Varying a nanobody against Endonuclease V

The target is a viral Endonuclease V.

Target sequence: MTRVNTIDPTLLLDQHLTREYQEITRVSTLARPYTAKDRVPKAYTLGTGHVIFFYDKGEFLRKRCELLYAECIRRGFNVEYKEYRAHPNGMNKDWQPSMSDHLVNLQRLQEKLDMKPDWYRYLREDLNDPHHYENLPLLVRL

Starting nanobody sequence: QVQLQESGGGLVQAGGSLRLSCAASGSSSSISYAGWYRQAPGKQREFVAISRGGKTHSAGSVKGRFTISRDNAKNTVYLQMNSLEPEDTAVYYCNVSIRRRNYWGQGTQVTVSA

Co-folded model of the target and the binder:
């Protein structure tokens, strides 16, 4: 299932980073049958409606895709550049996640880390902090 | 220990050019990764151009107009910005890695007037 995270890609553990980069362009494909008159959910949530929430946010996703790529390259991962294709029908709003959106995202990411604490890496190294996402500073700049 | 000095920003008319510099001091080790990022007020930060392992890449929005380069002898990273547009107005940040540590510059304002 495609998940779009909200936090700065530099804060994502390696596996979360690479998975999101691999999957983010799928939202553009899934949005193609939608029009400006179709309703999208009002809030960033997990589960049902998560992907649909982004159908009118093509500019946010374009910028995020670029940041995900740059962070993958910064970590030395061998990924191909992927251009994020604009959504149809003017469905290319930007979006600024709220603090509550970030907290929902961080909670889910921490739940995933808790399920496989020894599997996750940062910069290809074993994770020293099993509570990585819970311990991120509240004043994250991006 | 490592300190970054950014320079080269300012006000320029549309169609003009600027060259940003980011000089690293406090280490004899060379830069392994270099990147330029930008952020306009109220907007999400964007990557602009990156360099690692002899390979470079510019973001789609600036492809063909902006070029990252390095002078390893001076531990300095550059961003050559040509054909500037008002949409390029932002604070530009350099980001470098040295000895597996990552450092951010303080940012330099670039303003492009119509």
């Amino acid at each position: 299932m495609t998940r779009v995270n909200t936090i700065d890609p530099t804060l994502l553990l390696d596996q979360h980073l690479t998975r999101e980069y691999q999957e983010i362009t799928r939202v553009s494909t899934l949005a193609r049958p939608y029009t400006a008159k179709d309703r999208v959910p009002k809030a960033y949530t997990l589960g049902t409606g998560h992907v649909i929430f982004f159908y009118d946010k093509g500019e946010f996703l374009r910028k995020r895709c670029e940041l995900l790529y740059a962070e993958c390259i910064r970590r030395g991962f061998n990924v191909e550049y992927k251009e994020y294709r604009a959504h149809p029908n003017g469905m290319n709003k930007d979006w600024q996640p709220s603090m509550s959106d970030h907290l929902v995202n961080l909670q889910r990411l921490q739940e995933k880390l808790d399920m496989k604490p020894d599997w996750y890496r940062y910069l290809r190294e074993d994770l020293n902090d099993p509570h990585h996402y819970e311990n991120l500073p509240l004043l994250v700049r991006l | 220990q490592v300190q970054l000095q950014e320079s080269g920003g300012g006000l320029v008319q549309a169609g003009g050019s600027l060259r940003l510099s980011c000089a690293a001091s406090g280490s004899s080790s060379s830069i392994s990764y270099a990147g330029w990022y930008r952020q306009a007020p109220g907007k999400q930060r964007e990557f602009v151009a990156i360099s690692r392992g002899g390979k470079t890449h510019s973001a789609g929005s600036v492809k063909g107009r902006f070029t990252i380069s390095r002078d390893n002898a001076k531990n300095t990273v550059y961003l050559q910005m040509n054909s500037l547009e008002p949409e390029d107005t932002a604070v530009y940040y350099c980001n470098v890695s040295i000895r597996r540590r990552n450092y951010w510059g303080q940012g330099t304002q670039v303003t492009v007037s119509a």

All structures and binding effects described here are computed estimates that only experiments could confirm.

The first variant is R52N+S97T, with residues numbered sequentially along each chain. In the parent, meaning the best design so far, binder Arg52 rests against target Ile73 and Gly76 and hydrogen-bonds to the backbone of target Arg74, while binder Ser97 only grazes Arg74. The pair gives a predicted loss and is dropped. The variant cannot be placed reliably on the target, so its contacts offer no explanation, and the result does not separate the two changes.

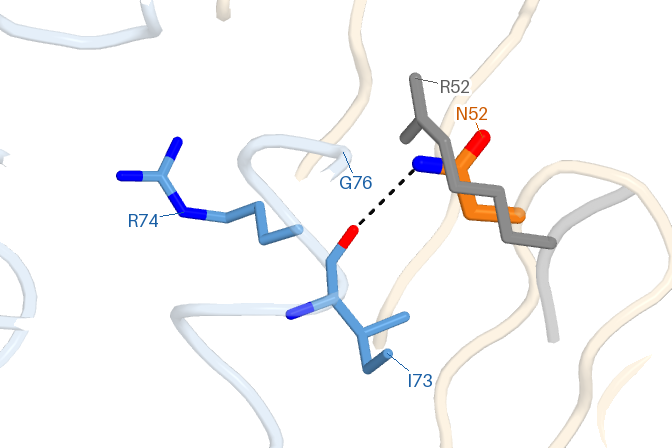
R52N is shown with target Ile73, Arg74 and Gly76, with the old side chain in gray, the new one in orange and target residues in blue. Dashes in these pictures mark polar contacts in a single prediction; the description keeps to bonds found in a majority of the models.

Y33L replaces a CDR1 tyrosine that lies against target Ile73 and Arg74. This change is predicted to be very harmful. No dependable binding arrangement emerges, though one possibility is that leucine cannot replace the broad, flat surface of the ring.

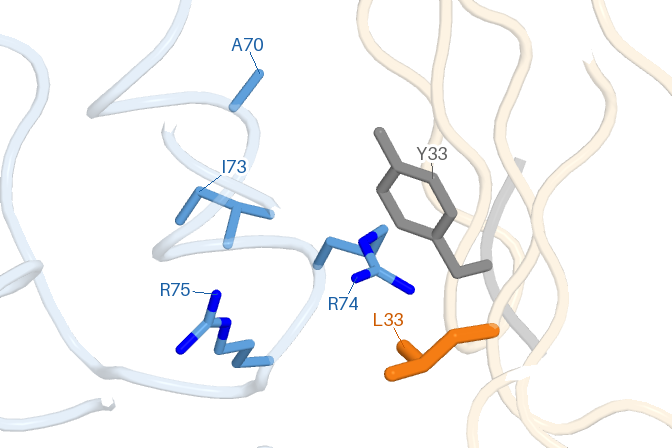
Y33L is shown with target Ala70, Ile73, Arg74 and Arg75.

R52N alone removes the CDR2 arginine that reaches target Ile73, Arg74 and Gly76. It is computed to be unfavorable. The modelled placement is again uncertain, but the loss evidently does not require S97T. Asparagine may lack the reach or the charge that this position needs.

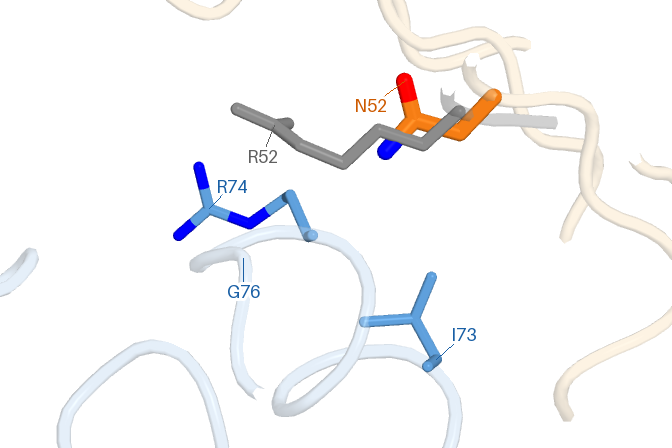
R52N is shown with target Ile73, Arg74 and Gly76.

G53D+S97D changes binder Gly53, which has no consistent target contact, and Ser97, the CDR3 residue that skims target Arg74. The result is a large predicted gain, and this variant becomes the parent. Binder Asp97 now presses against Arg74 and forms a salt bridge with it, while Asp53 finds no stable partner. Elsewhere, binder Arg100 gains a hydrogen bond to the backbone of target Leu123, and binder Tyr33 loses touch with target Ile73. Pairing a carboxylate with the positive arginine is a plausible source of the gain, although neither change is tested alone.

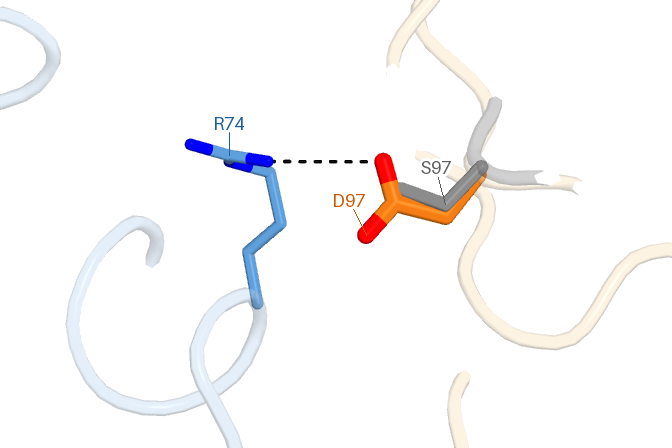
S97D is shown with target Arg74.

R52Y puts an aromatic ring in place of the arginine that touches target Ile73 and Gly76 and bonds to the Arg74 backbone. A large predicted loss follows. Binder Tyr52 keeps only the Ile73 contact. Binder Ile50 also parts from target Tyr69, and binder Arg100 loses its hydrogen bond. A rigid, neutral ring probably cannot follow the path of the flexible arginine to the target backbone.

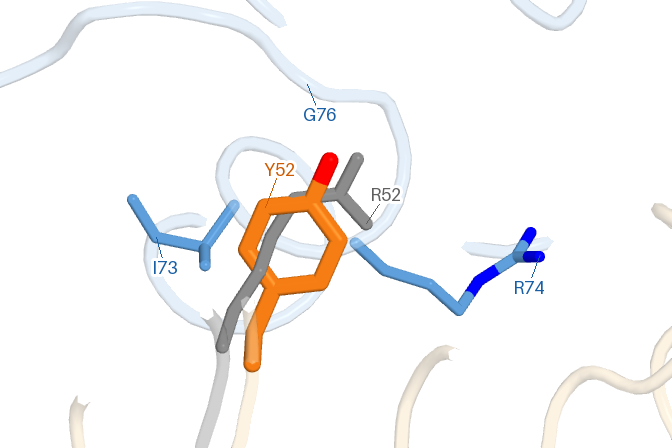
R52Y is shown with target Ile73, Arg74 and Gly76.

Y33L+D97Y alters two binder residues that meet target Arg74, the tyrosine by packing and the aspartate by both packing and charge. The combination is computed to be strongly unfavorable, and it yields no trustworthy model of the complex. Losing the salt bridge may contribute, but Y33L already gives a large predicted loss in the starting design, so the share due to D97Y is unknown.

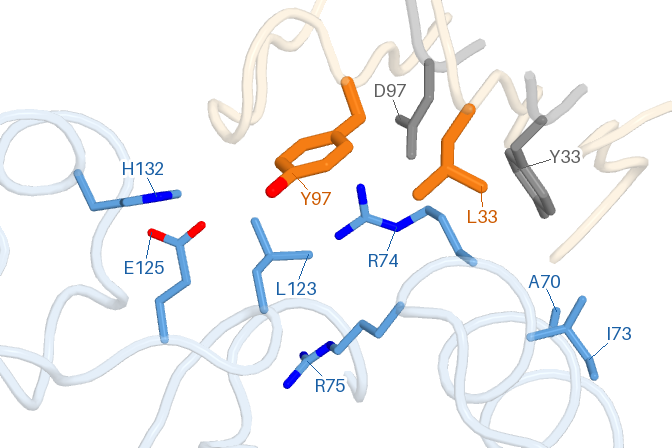
Y33L+D97Y is shown with target residues including Ala70, Ile73, Arg74 and Leu123.

R52E reverses the charge of the binder side chain that meets target Ile73, Gly76 and the backbone of Arg74. It is predicted to be very harmful. With no reliable placement, the reason has to be inferred from chemistry. Target Arg74 lies near the end of a helix, where exposed backbone carbonyls would tend to welcome a positive hydrogen-bond donor and repel a carboxylate.

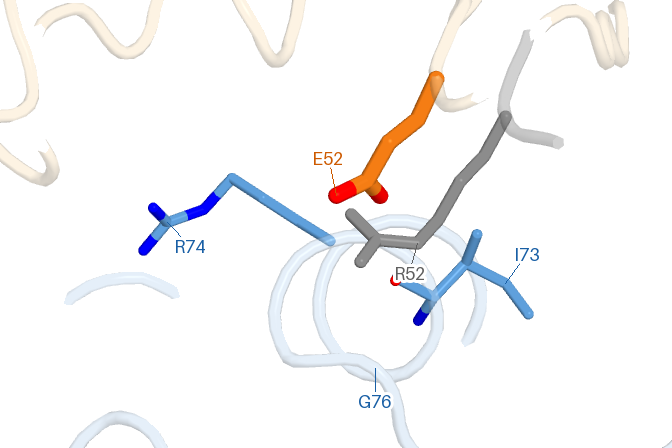
R52E is shown with target Ile73, Arg74 and Gly76.

Y33E exchanges the ring lying against target Arg74 for an acidic side chain. The outcome is a predicted loss. Binder Glu33 still touches Arg74 but forms no salt bridge, and binder Ile50 picks up target Arg74 while losing Tyr69. Simply placing a negative charge near the arginine does not seem to make up for the ring.

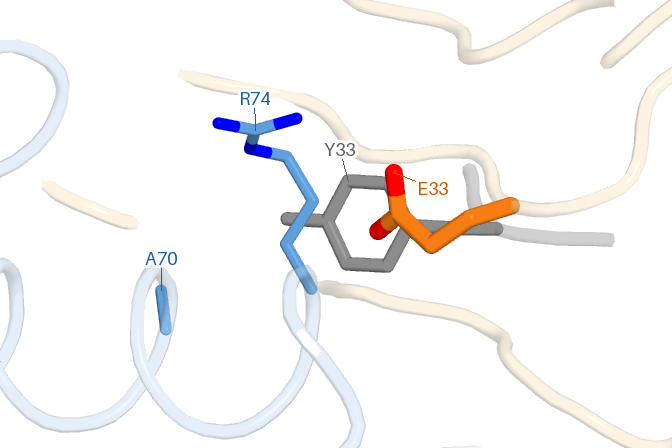
Y33E is shown with target Ala70 and Arg74.

R52K substitutes lysine for the arginine that contacts target Ile73 and Gly76 and bonds to the Arg74 backbone. This is computed to be favorable, and Lys52 is carried forward. The lysine lies against target Ile73 and Arg74, without the Gly76 contact or the hydrogen bond. That bond therefore appears dispensable. What may count is a long, flexible, positive side chain, with the smaller tip of lysine fitting more easily.

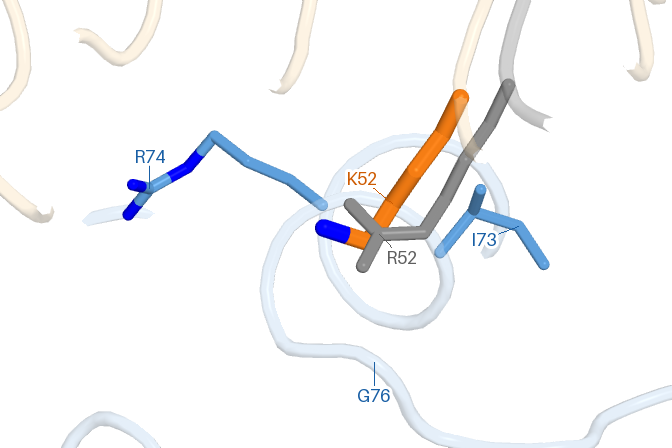
R52K is shown with target Ile73, Arg74 and Gly76.

Y33I places a branched aliphatic residue where the binder's tyrosine meets target Arg74. The change is predicted to be harmful. Binder Ile33 still reaches Arg74, but binder Lys52 no longer does. Leucine, glutamate and isoleucine all fall short here, which suggests a preference for an aromatic ring, a common partner for arginine.

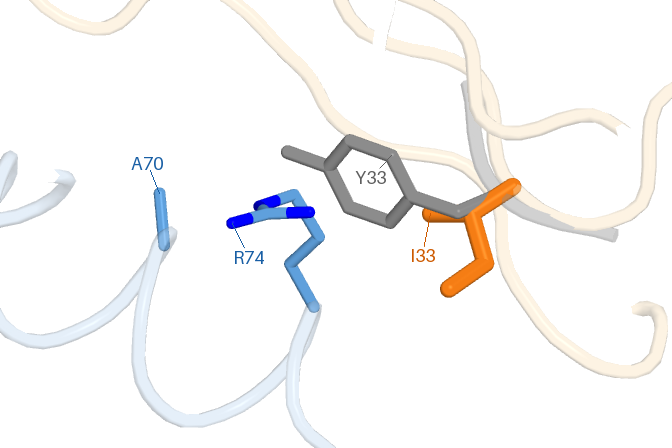
Y33I is shown with target Ala70 and Arg74.

N102D adds a negative charge at a CDR3 position that only brushes target Arg74 in the parent. It brings a predicted loss. Binder Asp102 remains at the fringe of Arg74 without pairing with it, while binder Glu46 gains a salt bridge to target Arg62. These contacts do not explain the result.

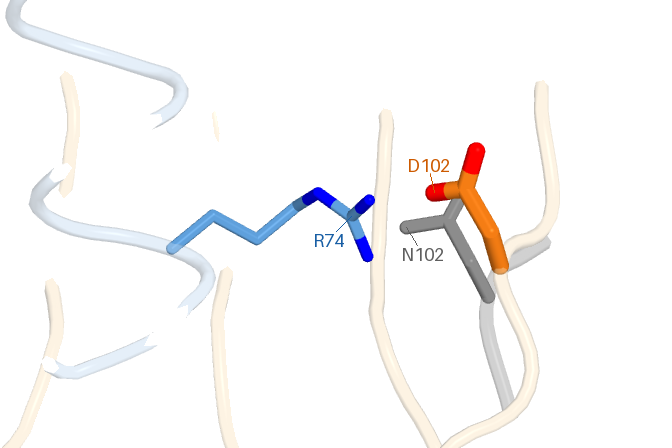
N102D is shown with target Arg74.

K52V shortens and neutralizes the binder side chain lying along target Ile73 and Arg74. The variant is computed to be unfavorable. Binder Val52 touches only Ile73, consistent with a need for length and positive charge. Binder Glu46 gains a salt bridge to target Arg62 and no longer sits near the like-charged target Glu59, but this apparently does not compensate.

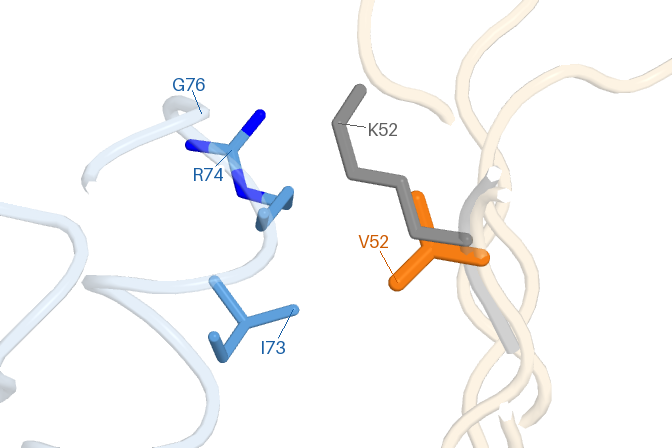
K52V is shown with target Ile73, Arg74 and Gly76.

H57E changes a CDR2 histidine that sits against target Tyr69 and Tyr81. It is predicted to be helpful, and the variant becomes the parent. Binder Glu57 keeps both tyrosine contacts, and binder Lys52 gains a hydrogen bond to the backbone of target Arg74. Since position 57 has the same partners as before, the benefit may be indirect, arising from a better seating of the loop.

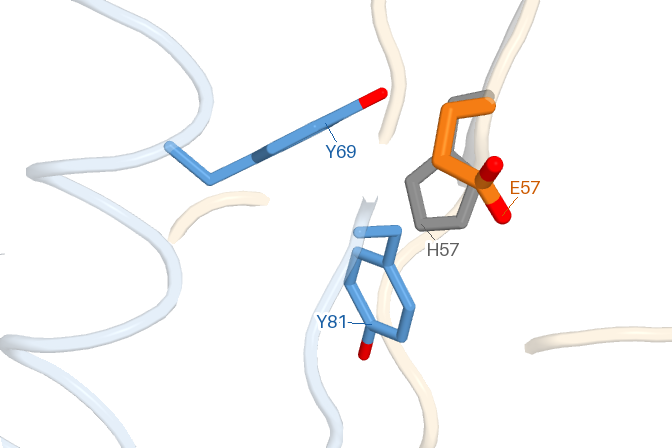
H57E is shown with target Tyr69 and Tyr81.

A59I+D97Q enlarges binder Ala59, which lightly touches target Glu66 and Tyr81, and replaces the aspartate paired with target Arg74. Together they produce a large predicted loss. The complex is too uncertain for its contacts to be read. Neutral glutamine cannot form the salt bridge and isoleucine might crowd its neighbors, so either change or both could be responsible.

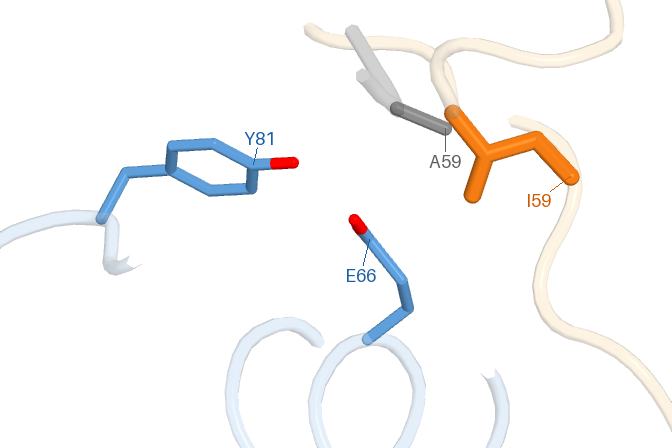
A59I is shown with target Glu66 and Tyr81.

I50L moves the branch point of a CDR2 side chain nestled against target Tyr69, Ala70 and Ile73. This yields a predicted gain, and Leu50 is kept. The leucine touches the same residues, so the contacts alone do not account for the difference. Its shape may simply suit this hydrophobic face of the helix better.

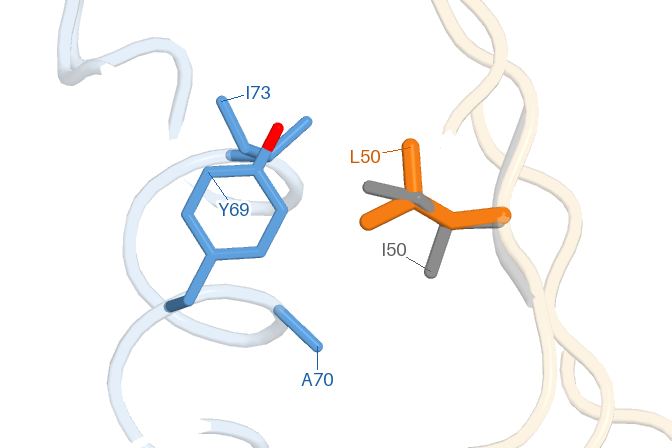
I50L is shown with target Tyr69, Ala70 and Ile73.

D97W puts tryptophan in place of the binder aspartate that lies against target Arg74 and forms a salt bridge with it. It is computed to be strongly unfavorable, and the parent stands. No reliable bound arrangement is found. As a lone change, it supports the importance of Asp97, although the cost could come from added bulk as well as lost charge.

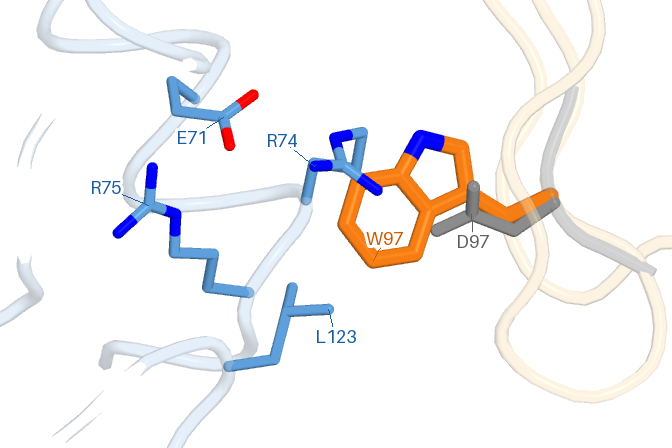
D97W, laid onto the parent's pose, is shown with target Glu71, Arg74, Arg75 and Leu123.

The best design overall carries I50L+R52K+G53D+H57E+S97D. It shows a large predicted gain over the start, and its interface is modelled with confidence.

Final nanobody sequence: QVQLQESGGGLVQAGGSLRLSCAASGSSSSISYAGWYRQAPGKQREFVALSKDGKTESAGSVKGRFTISRDNAKNTVYLQMNSLEPEDTAVYYCNVDIRRRNYWGQGTQVTVSA

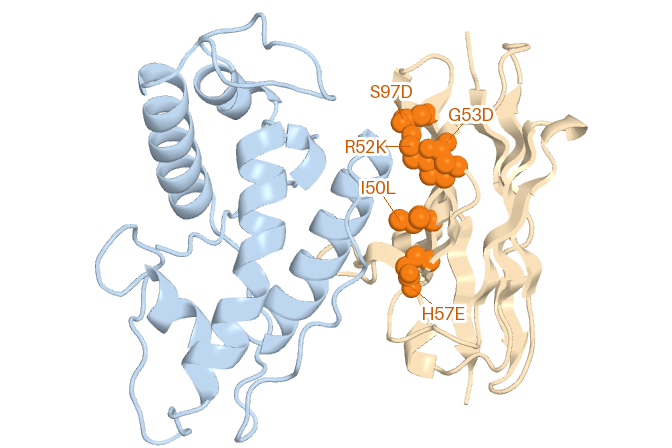
The whole final complex is shown with the target in pale blue, the binder in pale orange and the side chains that differ from the start as orange spheres.

The predictions favor a binder that covers the target helix running through Ala70 and Ile73 and surrounds target Arg74. Around that arginine, they favor aspartate at binder position 97 for a salt bridge, tyrosine at 33 for packing, and a long, positive side chain at 52, with lysine ahead of arginine. Leucine is preferred at binder position 50, against target Tyr69, Ala70 and Ile73, and glutamate at 57, against target Tyr69 and Tyr81. Binder Asp53 is retained, but its own value is unknown.

Several unvaried positions complete the modelled interface. In the framework, Tyr37 and Phe47 together cover target Glu66, Leu67 and Ala70, Gln44 meets target Phe60, Glu46 meets target Lys63, and Arg45 forms a salt bridge with target Asp8. Binder Lys55 hydrogen-bonds to target Tyr69 and the Val79 backbone, and the backbone of binder Gly60 bonds to target Glu66 and Tyr81.

On the binder, the predictions argue against trading the ring at 33 for an aliphatic or acidic residue, placing a short, aromatic or negative side chain at 52, or replacing Asp97 with a bulky neutral one. They also prefer asparagine to aspartate at 102. Of the acidic residues tried near target Arg74, only the one that forms a salt bridge with it belongs to a variant with a predicted gain.